Nanobody variants against a Sphingobacterium thioredoxin

The target is the thiol reductase thioredoxin from Sphingobacterium: MARIIKFEKNDCAPCAQVSAYLDQKGIQYETVNPFDEPDLAARFKIRTVPTVIVLENEEIQHRIIGFKPEELAAIAL

The starting nanobody, numbered sequentially along its chain, is: QLQLVESGGGLVQAGGSMRLSCAASRNLGRAPDGWHRQAPGKQRELVAKIGADRTEYADSVKGRFTISRDNTKNTVYLQMNSLKVEDTAVYYCAAYRTVTFKLYWGQGTQVTVSS

The two are predicted to dock like this:
């Protein structure tokens, strides 16, 4: 079962665009703020927000950097 | 640090109702997803768990307890109806985080059901 993690920060317009997209598609996800949890950002090698990580069987299957509707549409399938 | 904070516990007469709430201290993108309880001298047991597709209840509470959540408030609820003395326990909120692969627990709230 795929698990979706969105790395985001407060007051981040592209982060809000990603959230709106995922919410509209009914896609469930967890969120992480790298400033609140820098160890998790380091573990997933997050350099910018928003970044969406898709995990399958505890392995990263996709890394989507920025608001990229075309790439986000692919994980909805 | 992530904290799960339970509220709503206390003393209630048998046959009564009580609603527990649990909020996460930071935005997880979704609410905590489980309630467990521990009666004196017993092991902690699952009471209710809410997932994407389905809910699960311990047999002893089916039909009497309802789990629900509000992801926008990072809050999970447990509505407890038709309470029995054997429901007396400390109730713990639980959240599993995929990003850490760890289960997180609240500090617990006491529920005491008197006859």
């Amino acid at each position: 079962m795929a698990r979706i993690i969105k790395f985001e920060k407060n007051d981040c317009a592209p982060c809000a665009q990603v959230s709106a997209y995922l919410d509209q598609k009914g896609i469930q996800y967890e969120t992480v703020n790298p400033f609140d949890e820098p160890d998790l950002a380091a573990r997933f090698k997050i350099r910018t927000v928003p970044t969406v990580i898709v995990l399958e069987n505890e392995e990263i299957q996709h890394r989507i950097i920025g608001f990229k509707p075309e790439e986000l549409a692919a994980i909805a399938l | 640090q992530l904290q799960l904070v339970e509220s709503g516990g206390g003393l209630v007469q048998a046959g009564g109702s009580m609603r527990l709430s649990c909020a996460a201290s930071r935005n997880l993108g979704r609410a905590p997803d489980g309630w467990h309880r521990q009666a004196p001298g017993k092991q902690r047991e699952l009471v209710a768990k809410i997932g994407a597709d389905r809910t699960e209840y311990a047999d002893s509470v089916k039909g009497r307890f309802t789990i629900s959540r509000d992801n926008t408030k990072n809050t999970v609820y447990l509505q407890m109806n038709s309470l029995k003395v054997e429901d007396t326990a400390v109730y713990y909120c639980a959240a599993y985080r995929t990003v850490t692969f760890k289960l997180y627990w609240g500090q617990g709230t006491q529920v005491t059901v008197s006859s």

All structures and effects on binding described here are computed predictions, and none has been measured in a laboratory.

The starting nanobody is the first reference for comparison. V99I enlarges a CDR3 valine that sits against target I5, V32, L40 and F44 and hydrogen-bonds through its backbone to target E30. The mutant ranks lower and is dropped. It has no reliable placement on the target, and this hydrophobic patch may lack room for another carbon.

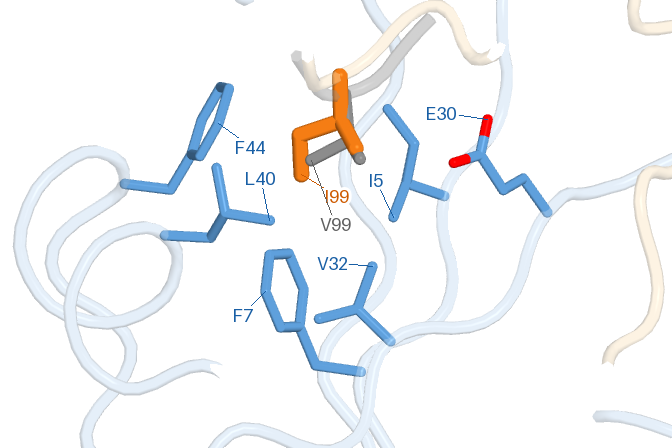
V99I beside target I5, V32, L40 and F44, with the old side chain gray, the new one orange and target residues blue. In every panel, a dashed line is a polar contact in that particular model; the description keeps to bonds found in a majority of the models.

Y96V replaces a CDR3 tyrosine that only grazes target E30. Predicted binding is much weaker, so Y96 stays. The mutant's position is uncertain, and such a faint contact does not explain the loss; the ring may instead support the loop's shape.

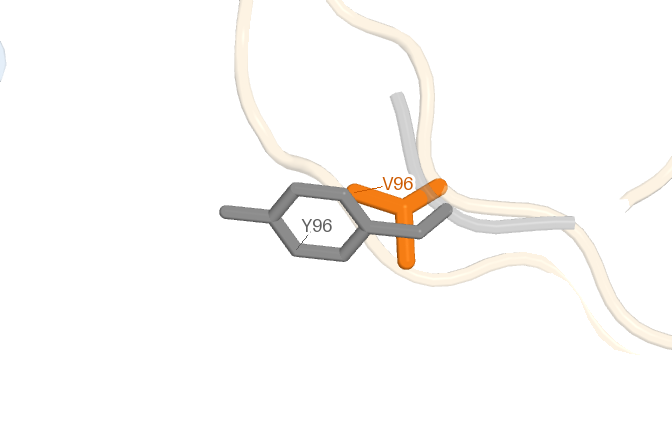
Y96V laid onto the reference pose, with no target residue near enough to draw.

R26G+N27R changes CDR1, where R26 rests against target E37 and N27 brushes target E8 and T31. Computed binding goes down, and neither mutation is kept. No dependable complex emerges. Moving the arginine may draw its charge away from target E37, or glycine may loosen the loop.

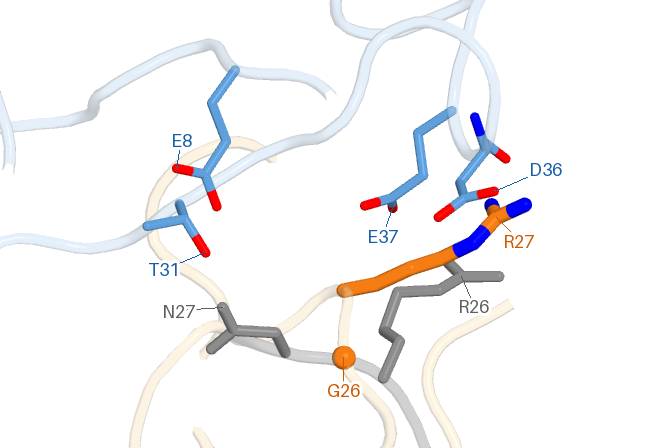
R26G+N27R laid onto the reference pose, near target E8, T31, D36 and E37.

F101Q puts a polar amide in place of a CDR3 ring that lies against target E58. The modelled interface deteriorates, and F101 remains. The glutamine's contacts are unresolved, but it probably offers a poorer packing surface than the flat ring.

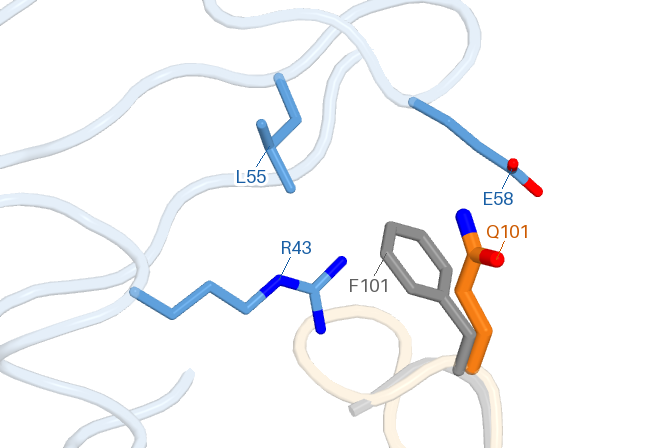
F101Q laid onto the reference pose, near target R43, L55 and E58.

L28Y+R30Y brings two tyrosines into CDR1. L28 shares a backbone hydrogen bond with target T31, while R30 forms a salt bridge with target E30 close to the like charge of target R3. The pair ranks lower and is set aside. Its pose is unsettled, though losing the salt bridge could outweigh any relief from repulsion.

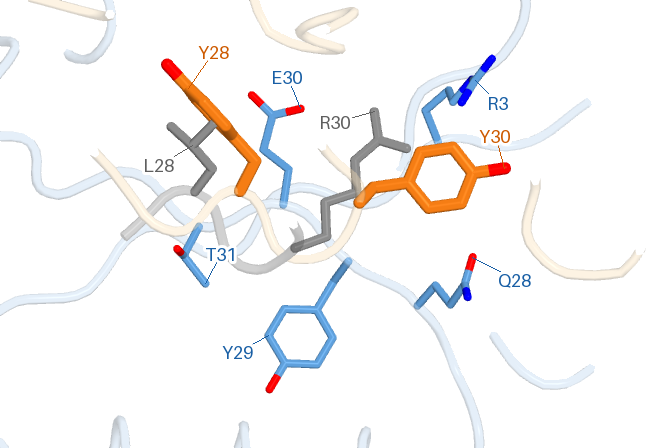
L28Y+R30Y with target R3, Q28, Y29, E30 and T31.

R97Q neutralizes the CDR3 arginine that forms a salt bridge with target E37. Predicted binding is weaker, and the reference stands. The mutant cannot be placed with confidence, plausibly because this acidic area favors a positive partner.

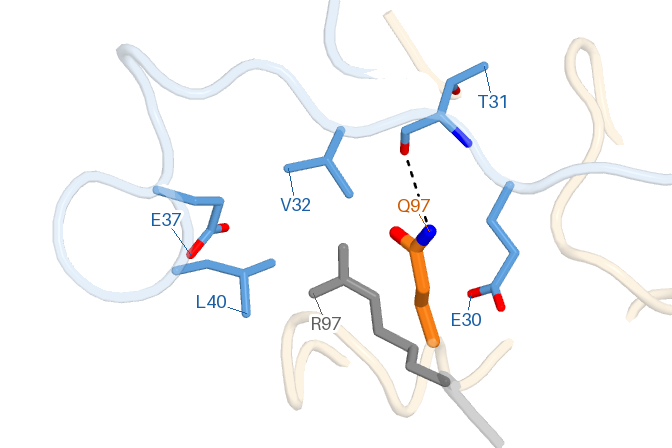
R97Q with target E30, T31, V32, E37 and L40.

L28H+V99L alters both the leucine whose backbone pairs with target T31 and the valine in the target's hydrophobic patch. Computed binding goes down sharply, and both mutations are discarded. No clear arrangement is predicted. A poor fit for leucine would agree with V99I, but the histidine may contribute too.

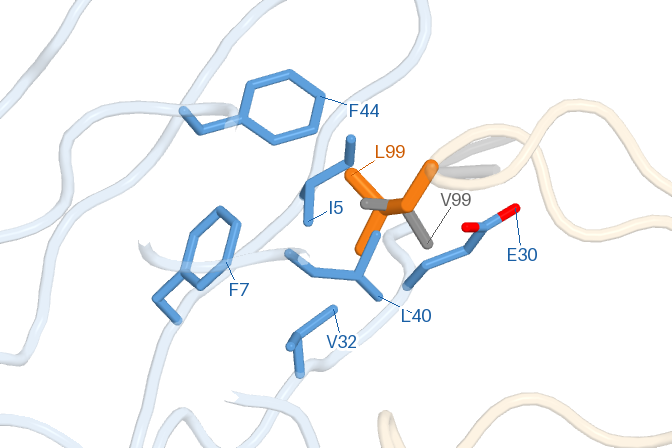
V99L laid onto the reference pose, among target I5, F7, V32, L40 and F44.

G29T+F101W adds bulk at binder G29, which lightly touches target Y29 and T31, and at F101, which leans on target E58. This mutant ranks lower and is not retained. Its contacts are uncertain; threonine could restrict CDR1, or tryptophan could be too large for its site.

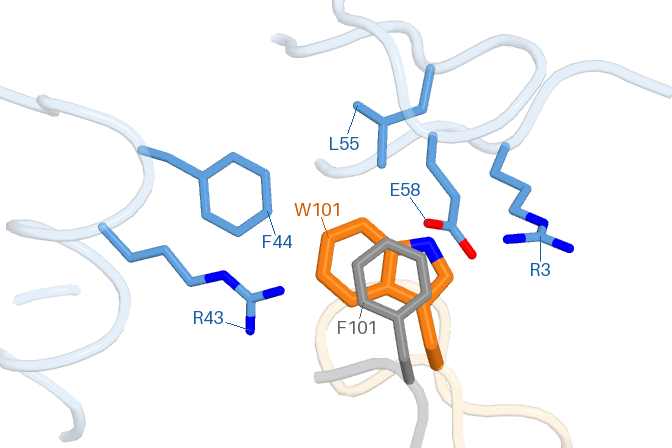
F101W with target R3, R43, F44, L55 and E58.

T98Y+V99M changes neighbors in CDR3. T98 lies against target R3 and hydrogen-bonds to target E30 by both backbone and side chain, while V99 occupies the hydrophobic patch. The modelled interface deteriorates, leaving the reference unchanged. Without a trustworthy pose, crowding by either larger residue is only a possible cause.

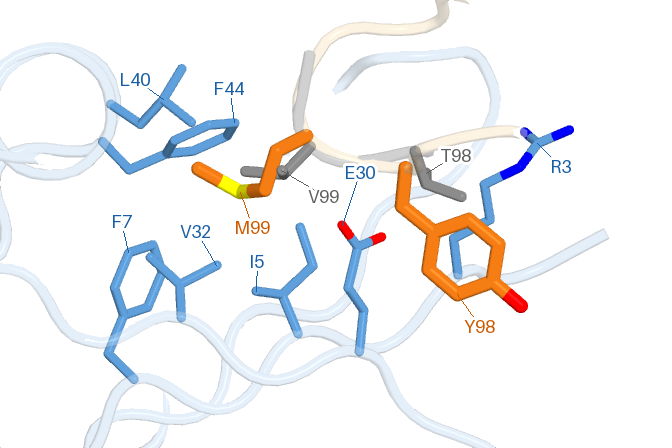
T98Y+V99M with target R3, I5, E30, V32, L40 and F44.

G29S gives a small side chain to the binder glycine that skims target Y29 and T31. Predicted binding is weaker, so glycine stays. The complex is again poorly defined. As with the threonine mutant, the loop may need glycine's small size or backbone freedom.

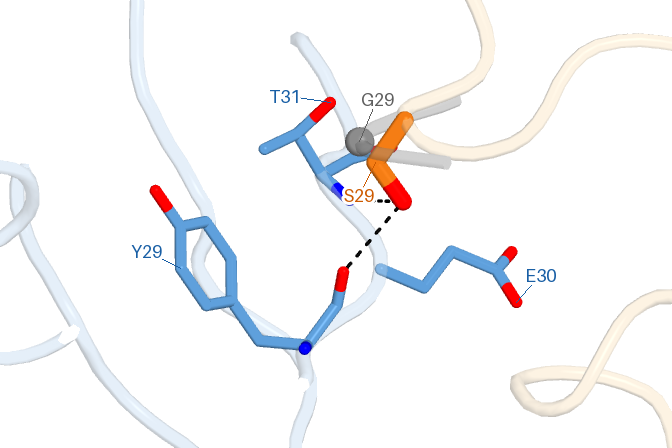
G29S with target Y29, E30 and T31.

T98L exchanges the threonine beside target R3 for a larger, nonpolar residue, removing the hydroxyl that bonds to target E30. The modelled interface improves, and this mutant becomes the reference. L98 nestles against target R3, Y29 and E30, with backbone hydrogen bonds to R3 and E30. Binder R30 gains a salt bridge with target D23, along with packing and a backbone hydrogen bond to target Y29. Binder L28 loses its bond to target T31, and T100 its packing against target L40. Broader packing and a reseated CDR1 seem to more than cover these losses.

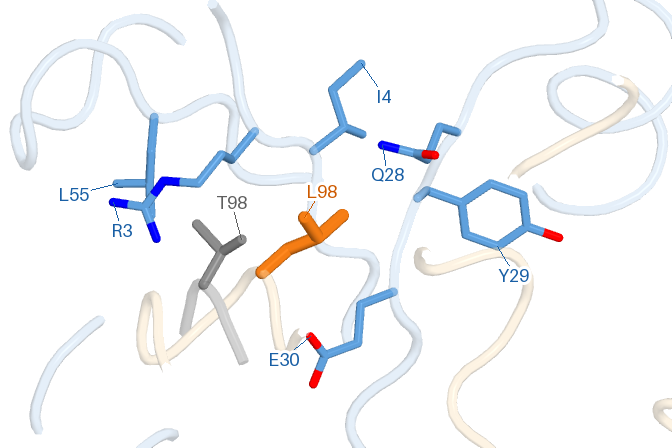
T98L with target R3, I4, Q28, Y29, E30 and L55.

T100S trims a methyl group from a CDR3 residue now only marginally in contact with target R3 and L40. Computed binding goes down, and T100 is retained. The mutant has no dependable pose, and the threonine's slight contacts do not account for the result.

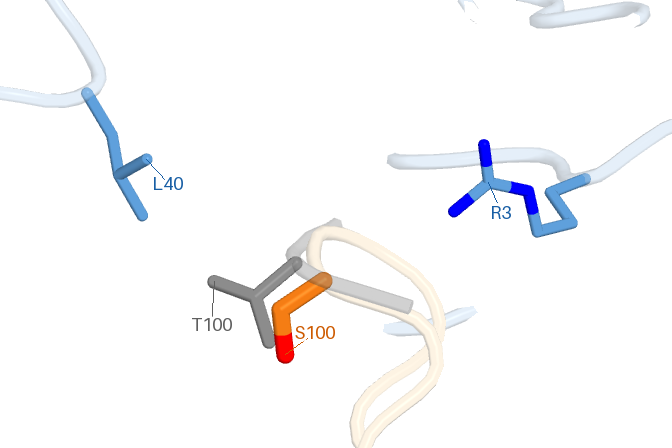
T100S with target R3 and L40.

L28V+A31P changes binder L28, which grazes target Y29, E30 and T31, and A31, which rests on target E30 and pairs its backbone with target Y29. The mutant ranks far lower and is dropped. Its placement is unresolved. Proline has no amide hydrogen to donate and could break the backbone pairing, although the valine's effect cannot be separated out.

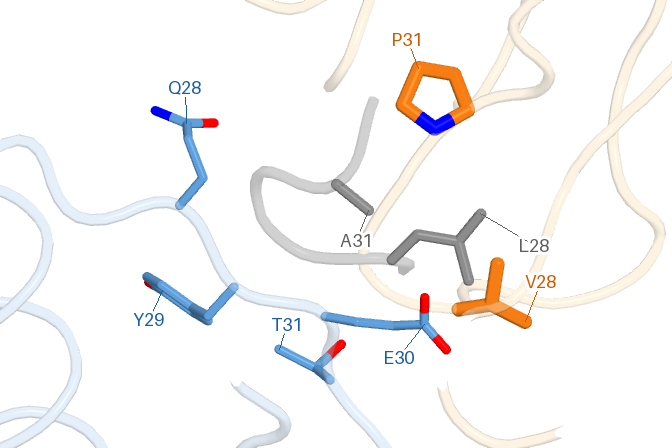
L28V+A31P with target Q28, Y29, E30 and T31.

D33M+G51A replaces a CDR1 aspartate with no consistent target contact and a CDR2 glycine that just reaches target Q28. Predicted binding is stronger, and both mutations join T98L in the reference. M33 likewise makes no consistent contact, and A51 still only brushes Q28. Elsewhere, binder L98 gains packing against target Q28, while a salt bridge between binder R26 and target E37 is lost. These contacts do not clearly explain the gain; either mutation might act by shaping the nanobody's own loops.

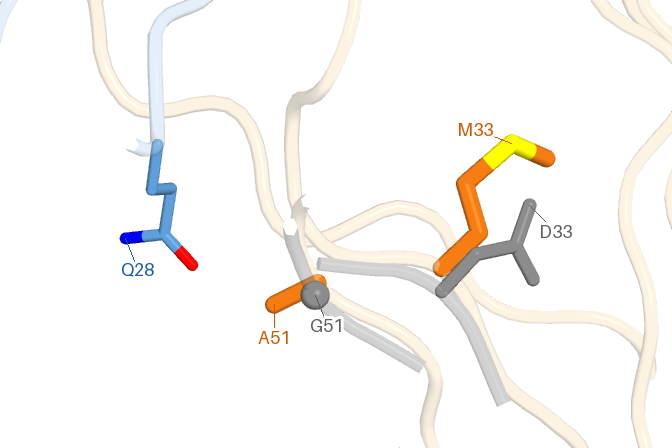
D33M+G51A with target Q28.

A52V enlarges a CDR2 alanine that sits against target Q28. Computed binding goes up markedly, and V52 is carried into the reference. The valine covers target G26 as well as Q28. Binder N27 gains a hydrogen bond to target E8, and the backbone of binder R30 gains one to target Q28, while L98 gives up its packing there. The branched side chain probably fills space along this target loop and helps CDR1 settle.

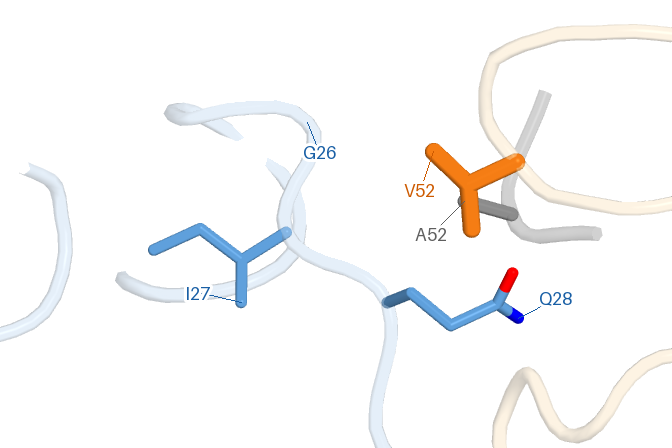
A52V with target G26, I27 and Q28.

A31Y places an aromatic ring at the binder alanine that contacts target E30 and shares a backbone hydrogen bond with target Y29. The modelled interface deteriorates severely, so A31 stays. Y31 only skims target Q28 and Y29, and binder R26 loses its hydrogen bond to target D36 and its packing against D36 and E37. The ring appears too bulky to let CDR1 lie close to the target.

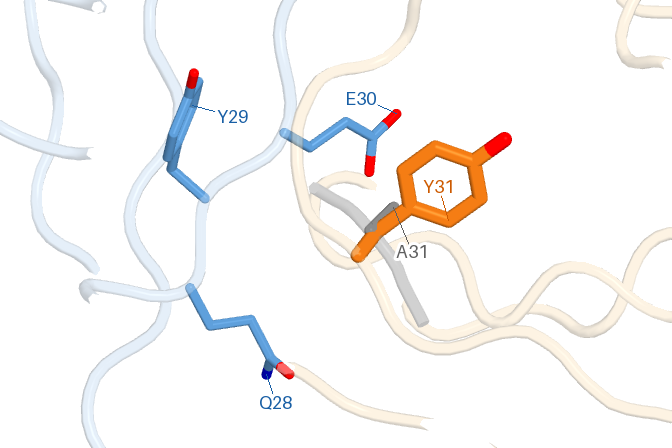
A31Y with target Q28, Y29 and E30.

R97W replaces the binder arginine that now lies against target E30 and forms salt bridges with both E30 and E37. Predicted binding is far weaker, and the arginine is kept. No reliable complex is obtained. Together with R97Q, this suggests that the positive charge matters, with tryptophan's bulk perhaps an added cost.

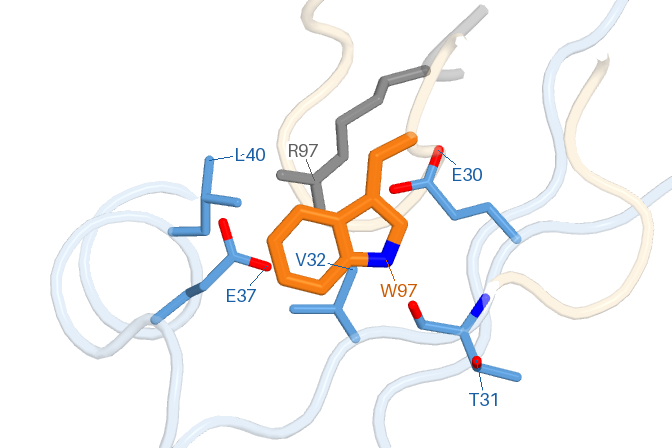
R97W laid onto the reference pose, near target E30, T31, V32, E37 and L40.

A51N introduces an amide at the CDR2 alanine in light contact with target Q28. The mutant ranks lower and is not adopted. N51 makes similarly faint contact, and binder R30 loses its backbone hydrogen bond to target Q28. The larger, polar side chain may disturb how the neighboring loop meets that glutamine.

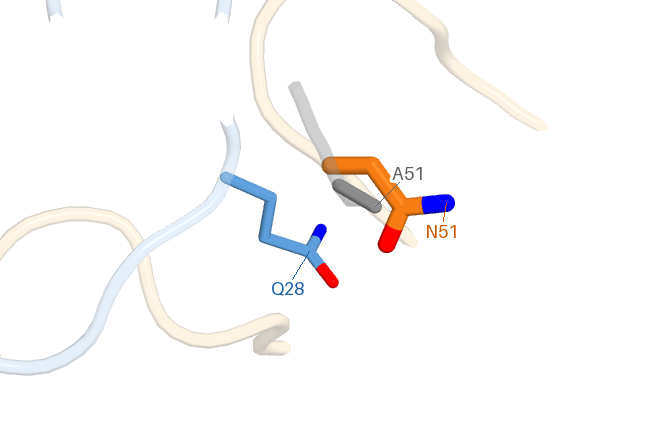
A51N with target Q28.

The best design overall carries D33M+G51A+A52V+T98L, ranks far higher than the start and has a confidently predicted interface: QLQLVESGGGLVQAGGSMRLSCAASRNLGRAPMGWHRQAPGKQRELVAKIAVDRTEYADSVKGRFTISRDNTKNTVYLQMNSLKVEDTAVYYCAAYRLVTFKLYWGQGTQVTVSS

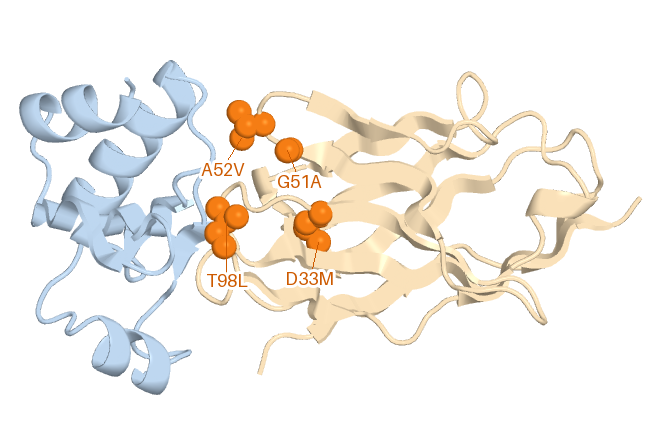
The whole final complex, with the target pale blue, the binder pale orange and side chains that differ from the start as orange spheres.

The predictions favor a binder that lays its CDR1 backbone along target Q28 to T31, hydrogen-bonding through binder positions 28 to 31. This close approach appears to need glycine at 29 and a small residue such as alanine at 31. Around it, arginines meet the target's acidic residues: in the final complex, binder R26 pairs with target E37, R30 with target D23, and R97 with target E30 and E37.

They also favor nonpolar side chains of moderate size: binder V99 against target I5, V32, L40 and F44, L98 against target Y29 and E30, and V52 against target G26 and Q28. Binder M33 and A51 are supported as a pair, and Y96, T100 and F101, which ends up against target R3, are best left in place. For predicted binding, the changes to avoid are removing the charge at binder position 97, adding bulk at 29, 31 or 99, putting an amide at 51 or 101, and probably introducing proline where CDR1 pairs with the target's backbone.